# Side-chain replacements in a minibinder against a 3'-5' exonuclease

The target was a 3'-5' exonuclease from Desulfovibrionaceae.

Target sequence: MQLPEKYKKKFTKEEINELPLRQYEGPIKLIDCEENIPEIIAEISESGLLGFDTETRPVFRKGLSYPPSLIQLATANCVYLLHLNHIPLSIEIKKLLSSANIIKTGVAVINDVKELKQVSHFEAKGFVDLGDLARSLEMQTNGLRNLAANLLGFRISKGVQCSNWGRKDLSPQQITYAATDAWVSREIYLKFQEMGAL

Starting binder: QYSNEDEEDELMEAAMRIIRILPKRYKKINKEELYQFLYRVFKEFFGDDLDDGGFREFFENMWDYVEDDDDDYFEDQ

Predicted structure:
């Protein structure tokens, strides 16, 4: 399968900035109470395709690393934000991440998985890396914002990408940003699927 | 007594506000000059423990946010 030539173009920063700005505008559920995990995971697990991302606070000290503070899981109808500062990486969550029957898709997801395994071990299954797919289809760029511009025709904010995700209470801007990244990952996967690239 | 993590958080939040606000308000602000100023501040705070790569990544990502002319700034007001 070869993509149409228009999708093999490398967008300049100026070209991306001329595109309309979009963000996720659907329902967002922030999960910060451990007792809610079984019900929420059961709800999420009804979907066969999840947009996936994580957020980790910046590291300024040599040799230091932080675990992810947030897991974002986007379904067709809702984006779920699992706030790991308040809930554990529980057995229910790990079962979802280990399920071959549920696709988790995003960009550079192997890094996210590696960081999550440092918190608590699981066998990652069902992960599909959109960057790797884009590379195999000979696209010139494979980052999330470039894929959104190229395949979806809009740009998304970088606004709080390197913000303090270790905060006890996330700002509305952080919540929207995190939800948008997971949502767009799902939309990009669906676009590739529509074109027969999957 | 005094948490270094609280001071690190305060420094990071201050830098984020500076990077978001100053270039929009003062069009003379040069990217490299702002980078070097904040680098010196971080270097004074962290000393030899500062991860130069981590700081560069943080600054570049925050700077790209300003250049995108993102309306998120006005919504934060």
């Amino acid at each position: 399968m070869q993509l149409p030539e228009k999708y093999k173009k490398k967008f300049t920063k100026e070209e991306i900035n001329e595109l309309p700005l979009r963000q996720y505008e659907g329902p967002i559920k922030l999960i910060d109470c451990e007792e809610n995990i079984p019900e929420i995971i059961a709800e999420i697990s009804e979907s066969g395709l999840l947009g996936f991302d994580t957020e980790t606070r910046p590291v300024f000290r040599k040799g230091l690393s932080y675990p992810p503070s947030l897991i974002q899981l986007a379904t067709a109808n809702c984006v779920y934000l699992l706030h790991l500062n308040h809930i554990p990486l529980s057995i229910e969550i790990k079962k979802l991440l280990s399920s071959a029957n549920i696709i988790k898709t995003g960009v550079a997801v192997i890094n996210d998985v590696k960081e999550l395994k440092q918190v608590s071990h699981f066998e990652a299954k069902g992960f599909v890396d959109l960057g790797d797919l884009a590379r195999s289809l000979e696209m010139q760029t494979n980052g999330l914002r470039n894929l959104a511009a190229n395949l979806l025709g809009f740009r998304i904010s970088k606004g709080v990408q390197c913000s303090n995700w270790g905060r006890k209470d996330l700002s509305p801007q952080q919540i929207t940003y995190a939800a948008t990244d997971a949502w767009v990952s799902r939309e990009i996967y669906l676009k590739f699927q529509e074109m027969g690239a999957l | 007594q005094y948490s270094n993590e609280d001071e690190e958080d305060e420094l990071m939040e201050a830098a984020m506000r500076i990077i978001r606000i100053l270039p929009k308000r003062y069009k003379k602000i040069n990217k490299e000059e702002l980078y070097q100023f904040l680098y010196r501040v971080f270097k004074e705070f962290f000393g030899d423990d500062l991860d130069d790569g981590g700081f560069r990544e943080f600054f570049e990502n925050m700077w790209d946010y300003v250049e995108d002319d993102d309306d998120d700034y006005f919504e934060d007001q």

Nothing was measured experimentally; all structures and binding effects were computational predictions.

## 1. E5D/F58W/Y65Q/E75K

In binder helix 3, F58 rested against target F60, Y65 lay on target G159, and E75 grazed target Q173. E5, in helix 1, had no stable partner. For this mutant, binding was predicted to improve, and all four replacements were carried forward.

W58 retained target F60, reached P58 and hydrogen-bonded to the C162 backbone, while Q65 bonded to the backbone of target K158. The binder's F55 and M62 also gained packing. Since D5 and K75 made no steady contact, the larger indole ring and new hydrogen bonds were the likeliest contributors.

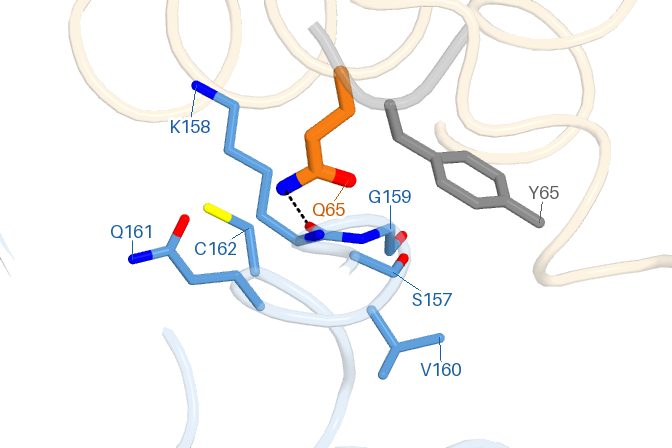
Y65Q beside target K158 and G159, with the old side chain gray, the new one orange and target residues blue. In every panel, a dashed line is a polar contact in that particular model; the text goes by what most predictions agree on, which may be fewer bonds.

## 2. M12F/R20H/L50D/D51T

In helix 1, M12 touched target P58, F60 and N164, and R20 brushed target G159. In the binder's loop, L50 leaned on target F60, while D51 bonded backbone to backbone with F60 and touched target K62. With these replacements, the best design so far was predicted to remain much the better binder.

The mutant could not be placed reliably. A rigid ring at position 12 or a charge at 50 may have disrupted the nonpolar pocket around target F60.

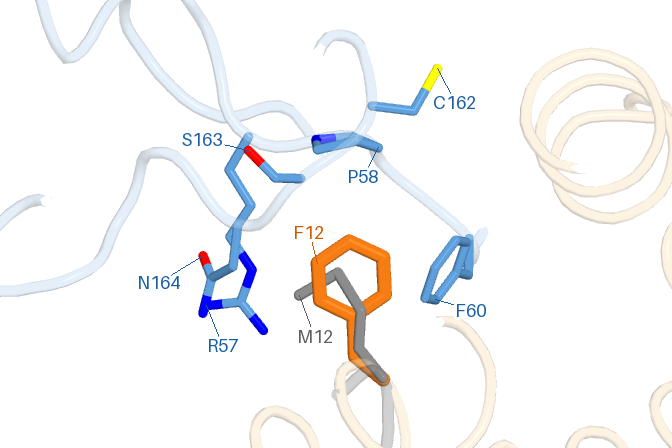
M12F with target P58, F60 and N164.

## 3. D51E/N61E/D72L

Loop residue D51 contacted target F60 and K62. In helix 3, N61 lay against target C162, and D72 had no regular partner. This mutant underperformed the best design so far in predicted binding.

E51 and E61 preserved the old contacts and L72 made none, although binder Y73 left target V160. These small differences did not clearly explain the result.

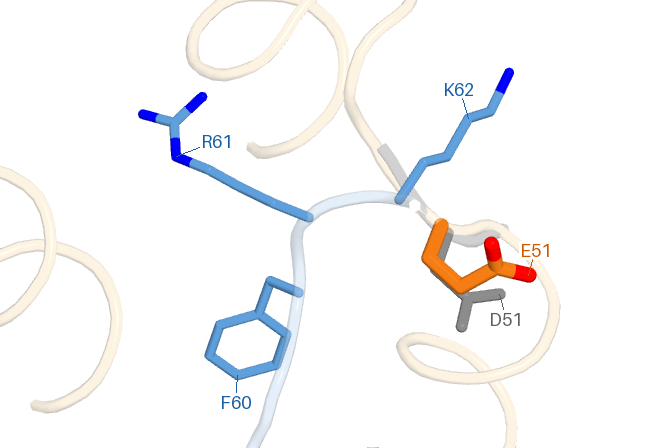
D51E with target F60, R61 and K62.

## 4. E13Q/F42L/L50I/D70K

F42 in helix 2 and L50 in the loop both pressed on target F60. E13 in helix 1 skimmed target N164 and R167, and D70 in helix 3 touched target G159. For this mutant, the modelled interface was far weaker.

Q13, L42 and K70 had no steady partners, I50 scarcely reached target F60, and the salt bridges from binder D9 and D49 disappeared. Nonpolar character alone was perhaps insufficient around F60, since leucine is smaller than phenylalanine and isoleucine branches earlier than leucine.

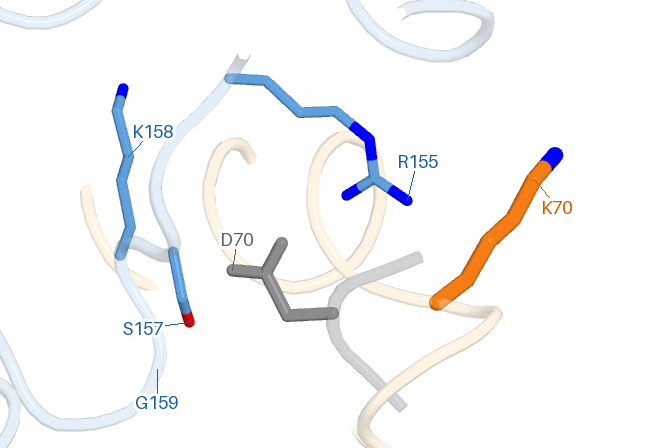
D70K with target R155, K158 and G159.

## 5. E8D/D9E/F45E/L50V

In helix 1, E8 formed salt bridges with target R57 and R61, while D9 paired with target R57 and hydrogen-bonded to N164. F45 in helix 2 grazed target R61, and L50 contacted target F60. Making these replacements left the best design so far well ahead in predicted binding.

No dependable pose emerged. Altered reach of the acids and a shorter side chain at position 50 were both plausible causes.

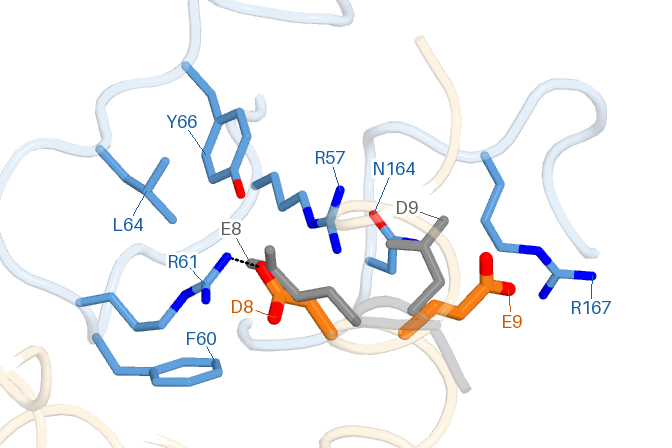
E8D/D9E with target R57, R61 and N164.

## 6. E8T/R20N/D70N

E8 bridged target R57 and R61, while D70 and, more faintly, R20 touched target G159. The binder carrying these replacements fell short of the best design so far in computed binding.

T8 only brushed target F60, and neither asparagine found a partner. Binder D64 gained a salt bridge to target K158, but Q65 lost its backbone bond and Y73 its packing. Removing the acid between the target's arginines probably contributed.

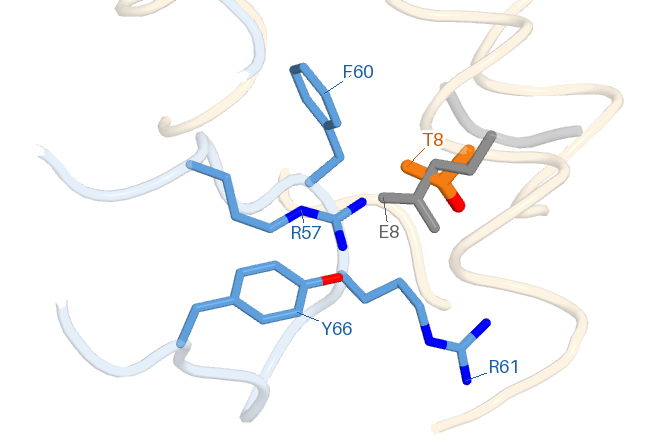
E8T with target R57, F60 and R61.

## 7. E8N/L50S/D70Q/Y73L

E8 paired with target R57 and R61, and L50 met target F60. In helix 3, D70 lay on target G159, and Y73 on target V160 and Q173. For this mutant, predicted binding was much worse.

Its position on the target was uncertain. Neutral asparagine cannot form salt bridges and serine offers little nonpolar surface, so both kinds of attraction may have suffered.

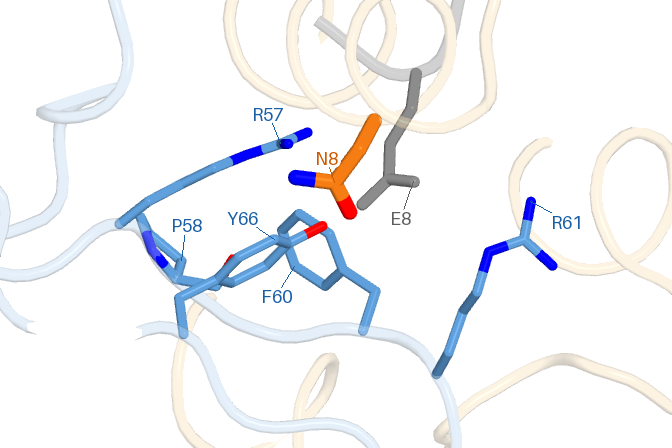
E8N, with the mutant laid onto the earlier design's pose, near target R57, F60 and R61.

## 8. E13K/F46H/L50R/E67D

F46 in helix 2 lay against target F60 and R61, with L50 also on F60. E13 lightly touched target N164 and R167, and E67 in helix 3 paired with target K13. Against this combination, the best design so far was expected to bind far better.

The binder shifted, with H46 losing target F60 and R50 hardly reaching it. Binder K13 sat near target R167, whereas D67 kept its salt bridge. Charge repulsion and a more polar pocket were the likely liabilities.

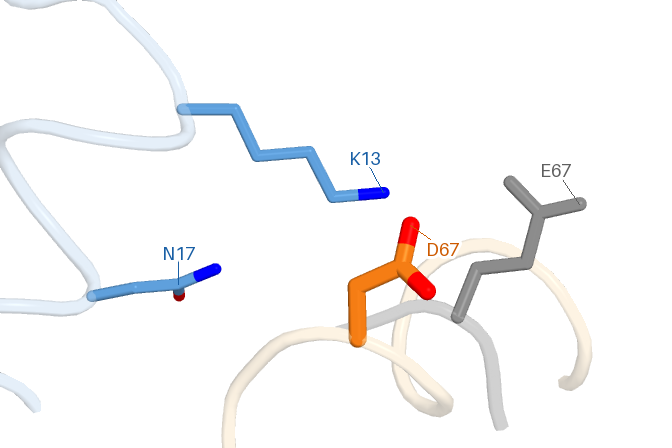
E67D with target K13 and N17.

## 9. D9G/L50V/F74Y

D9 engaged target R57 and N164, L50 touched target F60, and F74 in helix 3 had no lasting contact. This mutant fell far behind the best design so far in predicted binding.

G9 and V50 made only glancing contacts, Y74 made none, and binder F46 lost target F60. A new salt bridge from binder D6 to target R57 apparently could not offset the looser pocket and a glycine that may have destabilized helix 1.

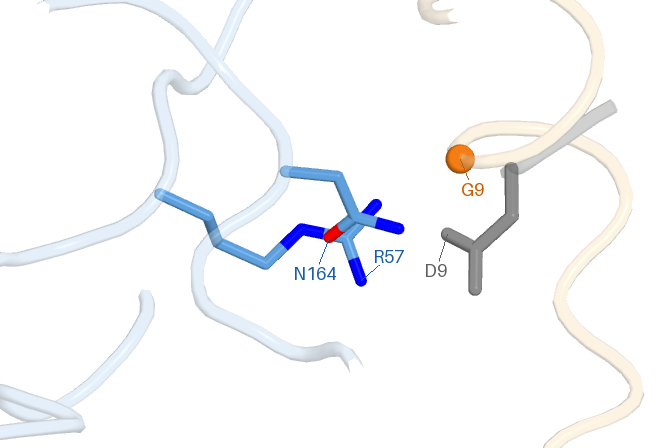
D9G with target R57 and N164.

## 10. E8D/E13Q/F42K/F46K

F42 and F46 flanked target F60, with F46 also on R61. E8 bridged target R57 and R61, and E13 grazed target N164 and R167. For this mutant, the interface was computed to be much weaker.

No trustworthy arrangement was found. The lysines presumably stripped aromatic surface from the pocket and brought positive charge toward a basic target loop.

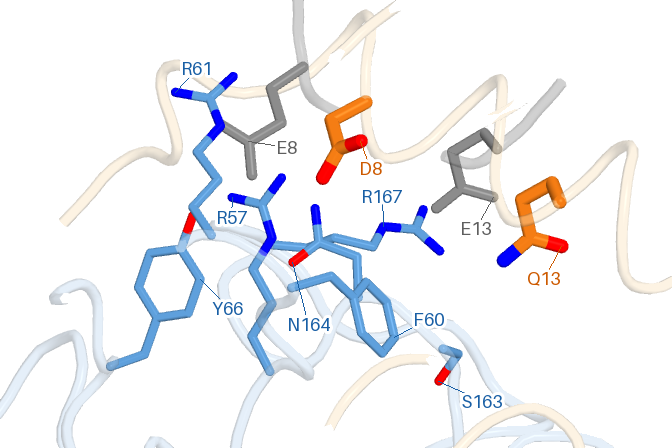
E8D/E13Q with target R57, R61, N164 and R167.

## 11. D5E/D9E/D68E/Y73W

D5 had no steady partner, and D9 engaged target R57 and N164. In helix 3, D68 formed a salt bridge with target K158, and Y73 touched target V160 and Q173. With these replacements, the best design so far remained the better predicted binder.

E5 skimmed target R57, E9 kept only target N164, E68 touched K158 without a salt bridge, and W73 lost contact. Binder E8 also released R57, suggesting that the longer acids fitted this patch less well.

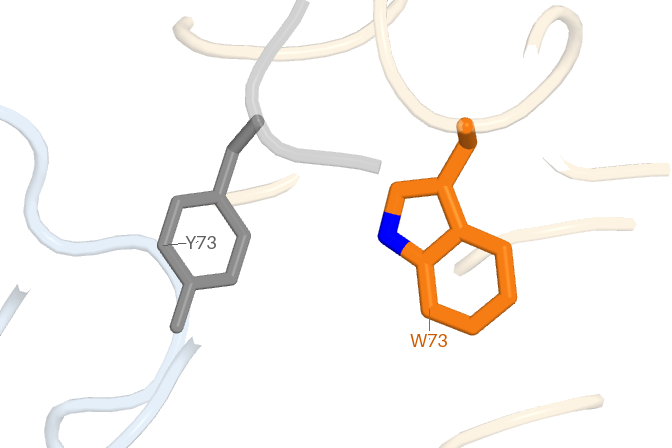
Y73W, with the old binder laid onto the new pose and no target residue near enough to draw.

## 12. N4S/E8I/D9E/Y73W

N4 in helix 1 made no consistent contact. E8 and D9 together held target R57, R61 and N164, and Y73 met target V160 and Q173. This mutant greatly underperformed the best design so far in modelled binding.

I8 merely grazed target R61, E9 held only target N164, and W73 moved to target G159. In the binder's loop, D49 lost its salt bridge and L50 left target F60, which may explain the size of the decline.

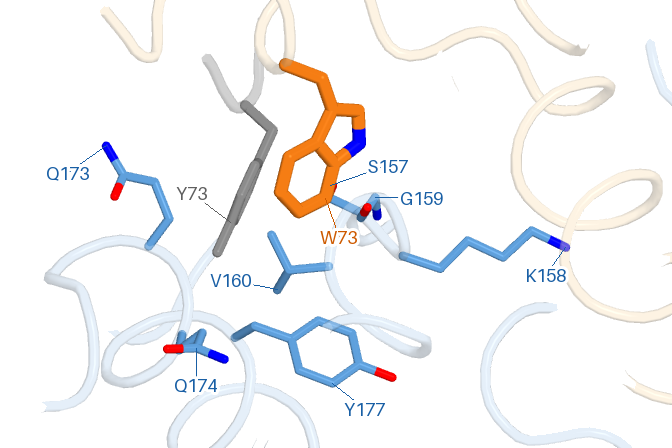
Y73W with target G159, V160 and Q173.

## 13. E13Q/G54N/D68E

E13 brushed target N164 and R167, G54 in helix 3 had no stable contact, and D68 paired with target K158. For this mutant, predicted binding was stronger, and all three replacements were carried forward.

N54 hydrogen-bonded to the backbone of target V59, E68 preserved the salt bridge, and Q13 stayed peripheral. Binder D9 switched from target R57 to R167, while D5 now paired with R57. The new amide bond partner at position 54 was a plausible source of the gain, although no mutant isolated it.

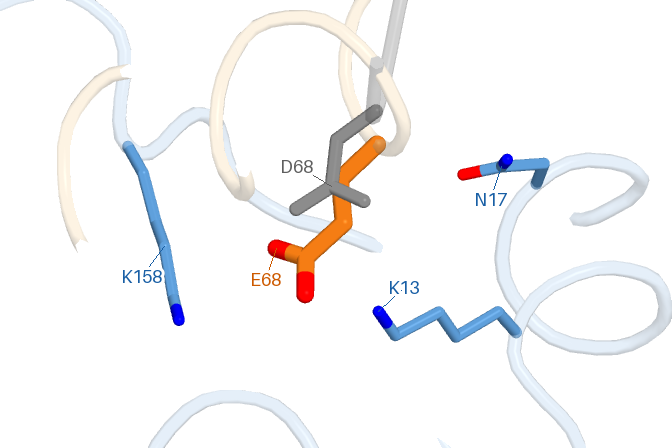
D68E with target K13, N17 and K158.

## 14. D6E/E8I/N61R

In the updated binder, D6 in helix 1 had no regular partner, E8 still bridged target R57 and R61, and N61 grazed target C162. Introducing these replacements was predicted to leave the best design so far the stronger binder.

I8 settled against target F60, binder R61 against target C162, and E6 remained free. Binder D9 lost its hydrogen bond to target N164. The added packing seemingly did not repay the lost polar interactions.

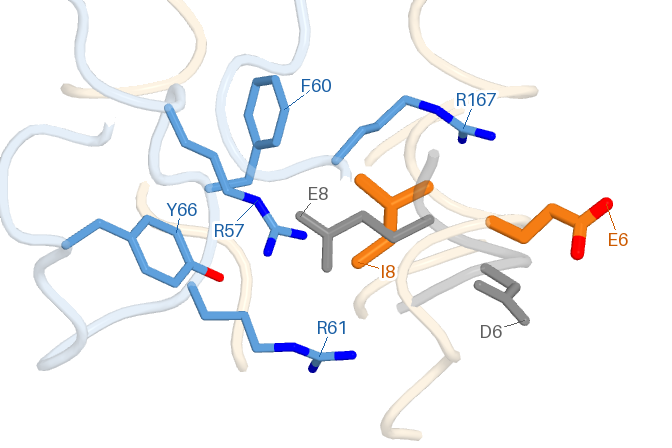
D6E/E8I with target R57, F60 and R61.

## 15. S3Y/D5E/E8I/D9E

Along helix 1, S3 had no steady contact, D5 paired with target R57, E8 with target R57 and R61, and D9 with target N164 and R167. This mutant trailed the best design so far in predicted binding.

Y3 reached target R61 and E5 kept its salt bridge, but I8 had no partner and E9 retained only target N164. Binder D49 also lost its bridge to R61. Reduced charge pairing again offered the simplest explanation.

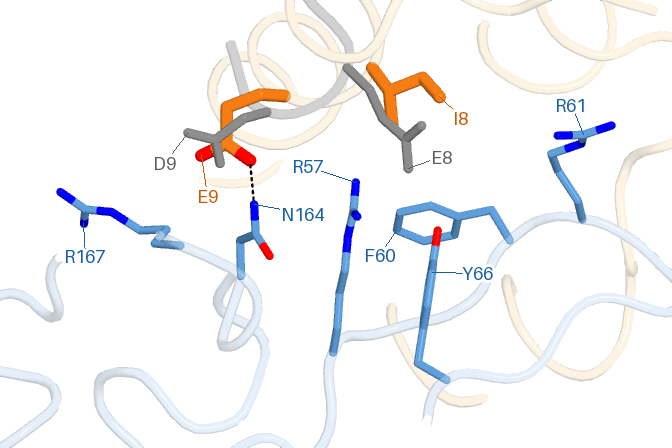
E8I/D9E with target R57, R61, N164 and R167.

## The resulting design and the target's preferences

The best design overall was mutant 13, which carried E5D/E13Q/G54N/F58W/Y65Q/D68E/E75K. Its interface was modelled confidently, and it was predicted to bind better than the starting design.

Final sequence: QYSNDDEEDELMQAAMRIIRILPKRYKKINKEELYQFLYRVFKEFFGDDLDDGNFREWFENMWDQVEEDDDDYFKDQ

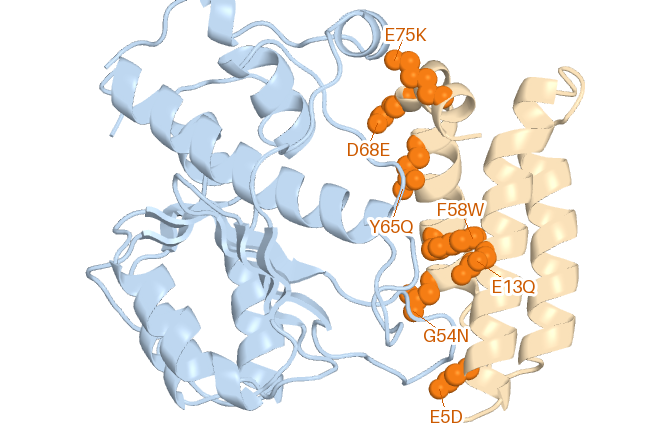
The final complex, with the target pale blue, the binder pale orange and side chains differing from the start as orange spheres.

The predictions favored a nonpolar pocket around target F60, built from binder M12, F42, F46, L50, F55 and W58. Every mutant that replaced L50 fared far worse, even with isoleucine or valine, although replacements always came in groups and individual roles remained inferences.

Around this pocket, they favored acids facing the target's basic residues: binder D5, E8 and D49 toward R57 and R61, D9 toward R167, E67 toward K13, and either aspartate or glutamate at 68 toward K158. Both improvements also added hydrogen bonds to the target's loop backbone, through tryptophan at 58 and amides at 54 and 65.

The predictions argued against charged, polar or smaller side chains in the pocket, positive charge near target R167, and replacing binder E8 or D9, even with the other acid.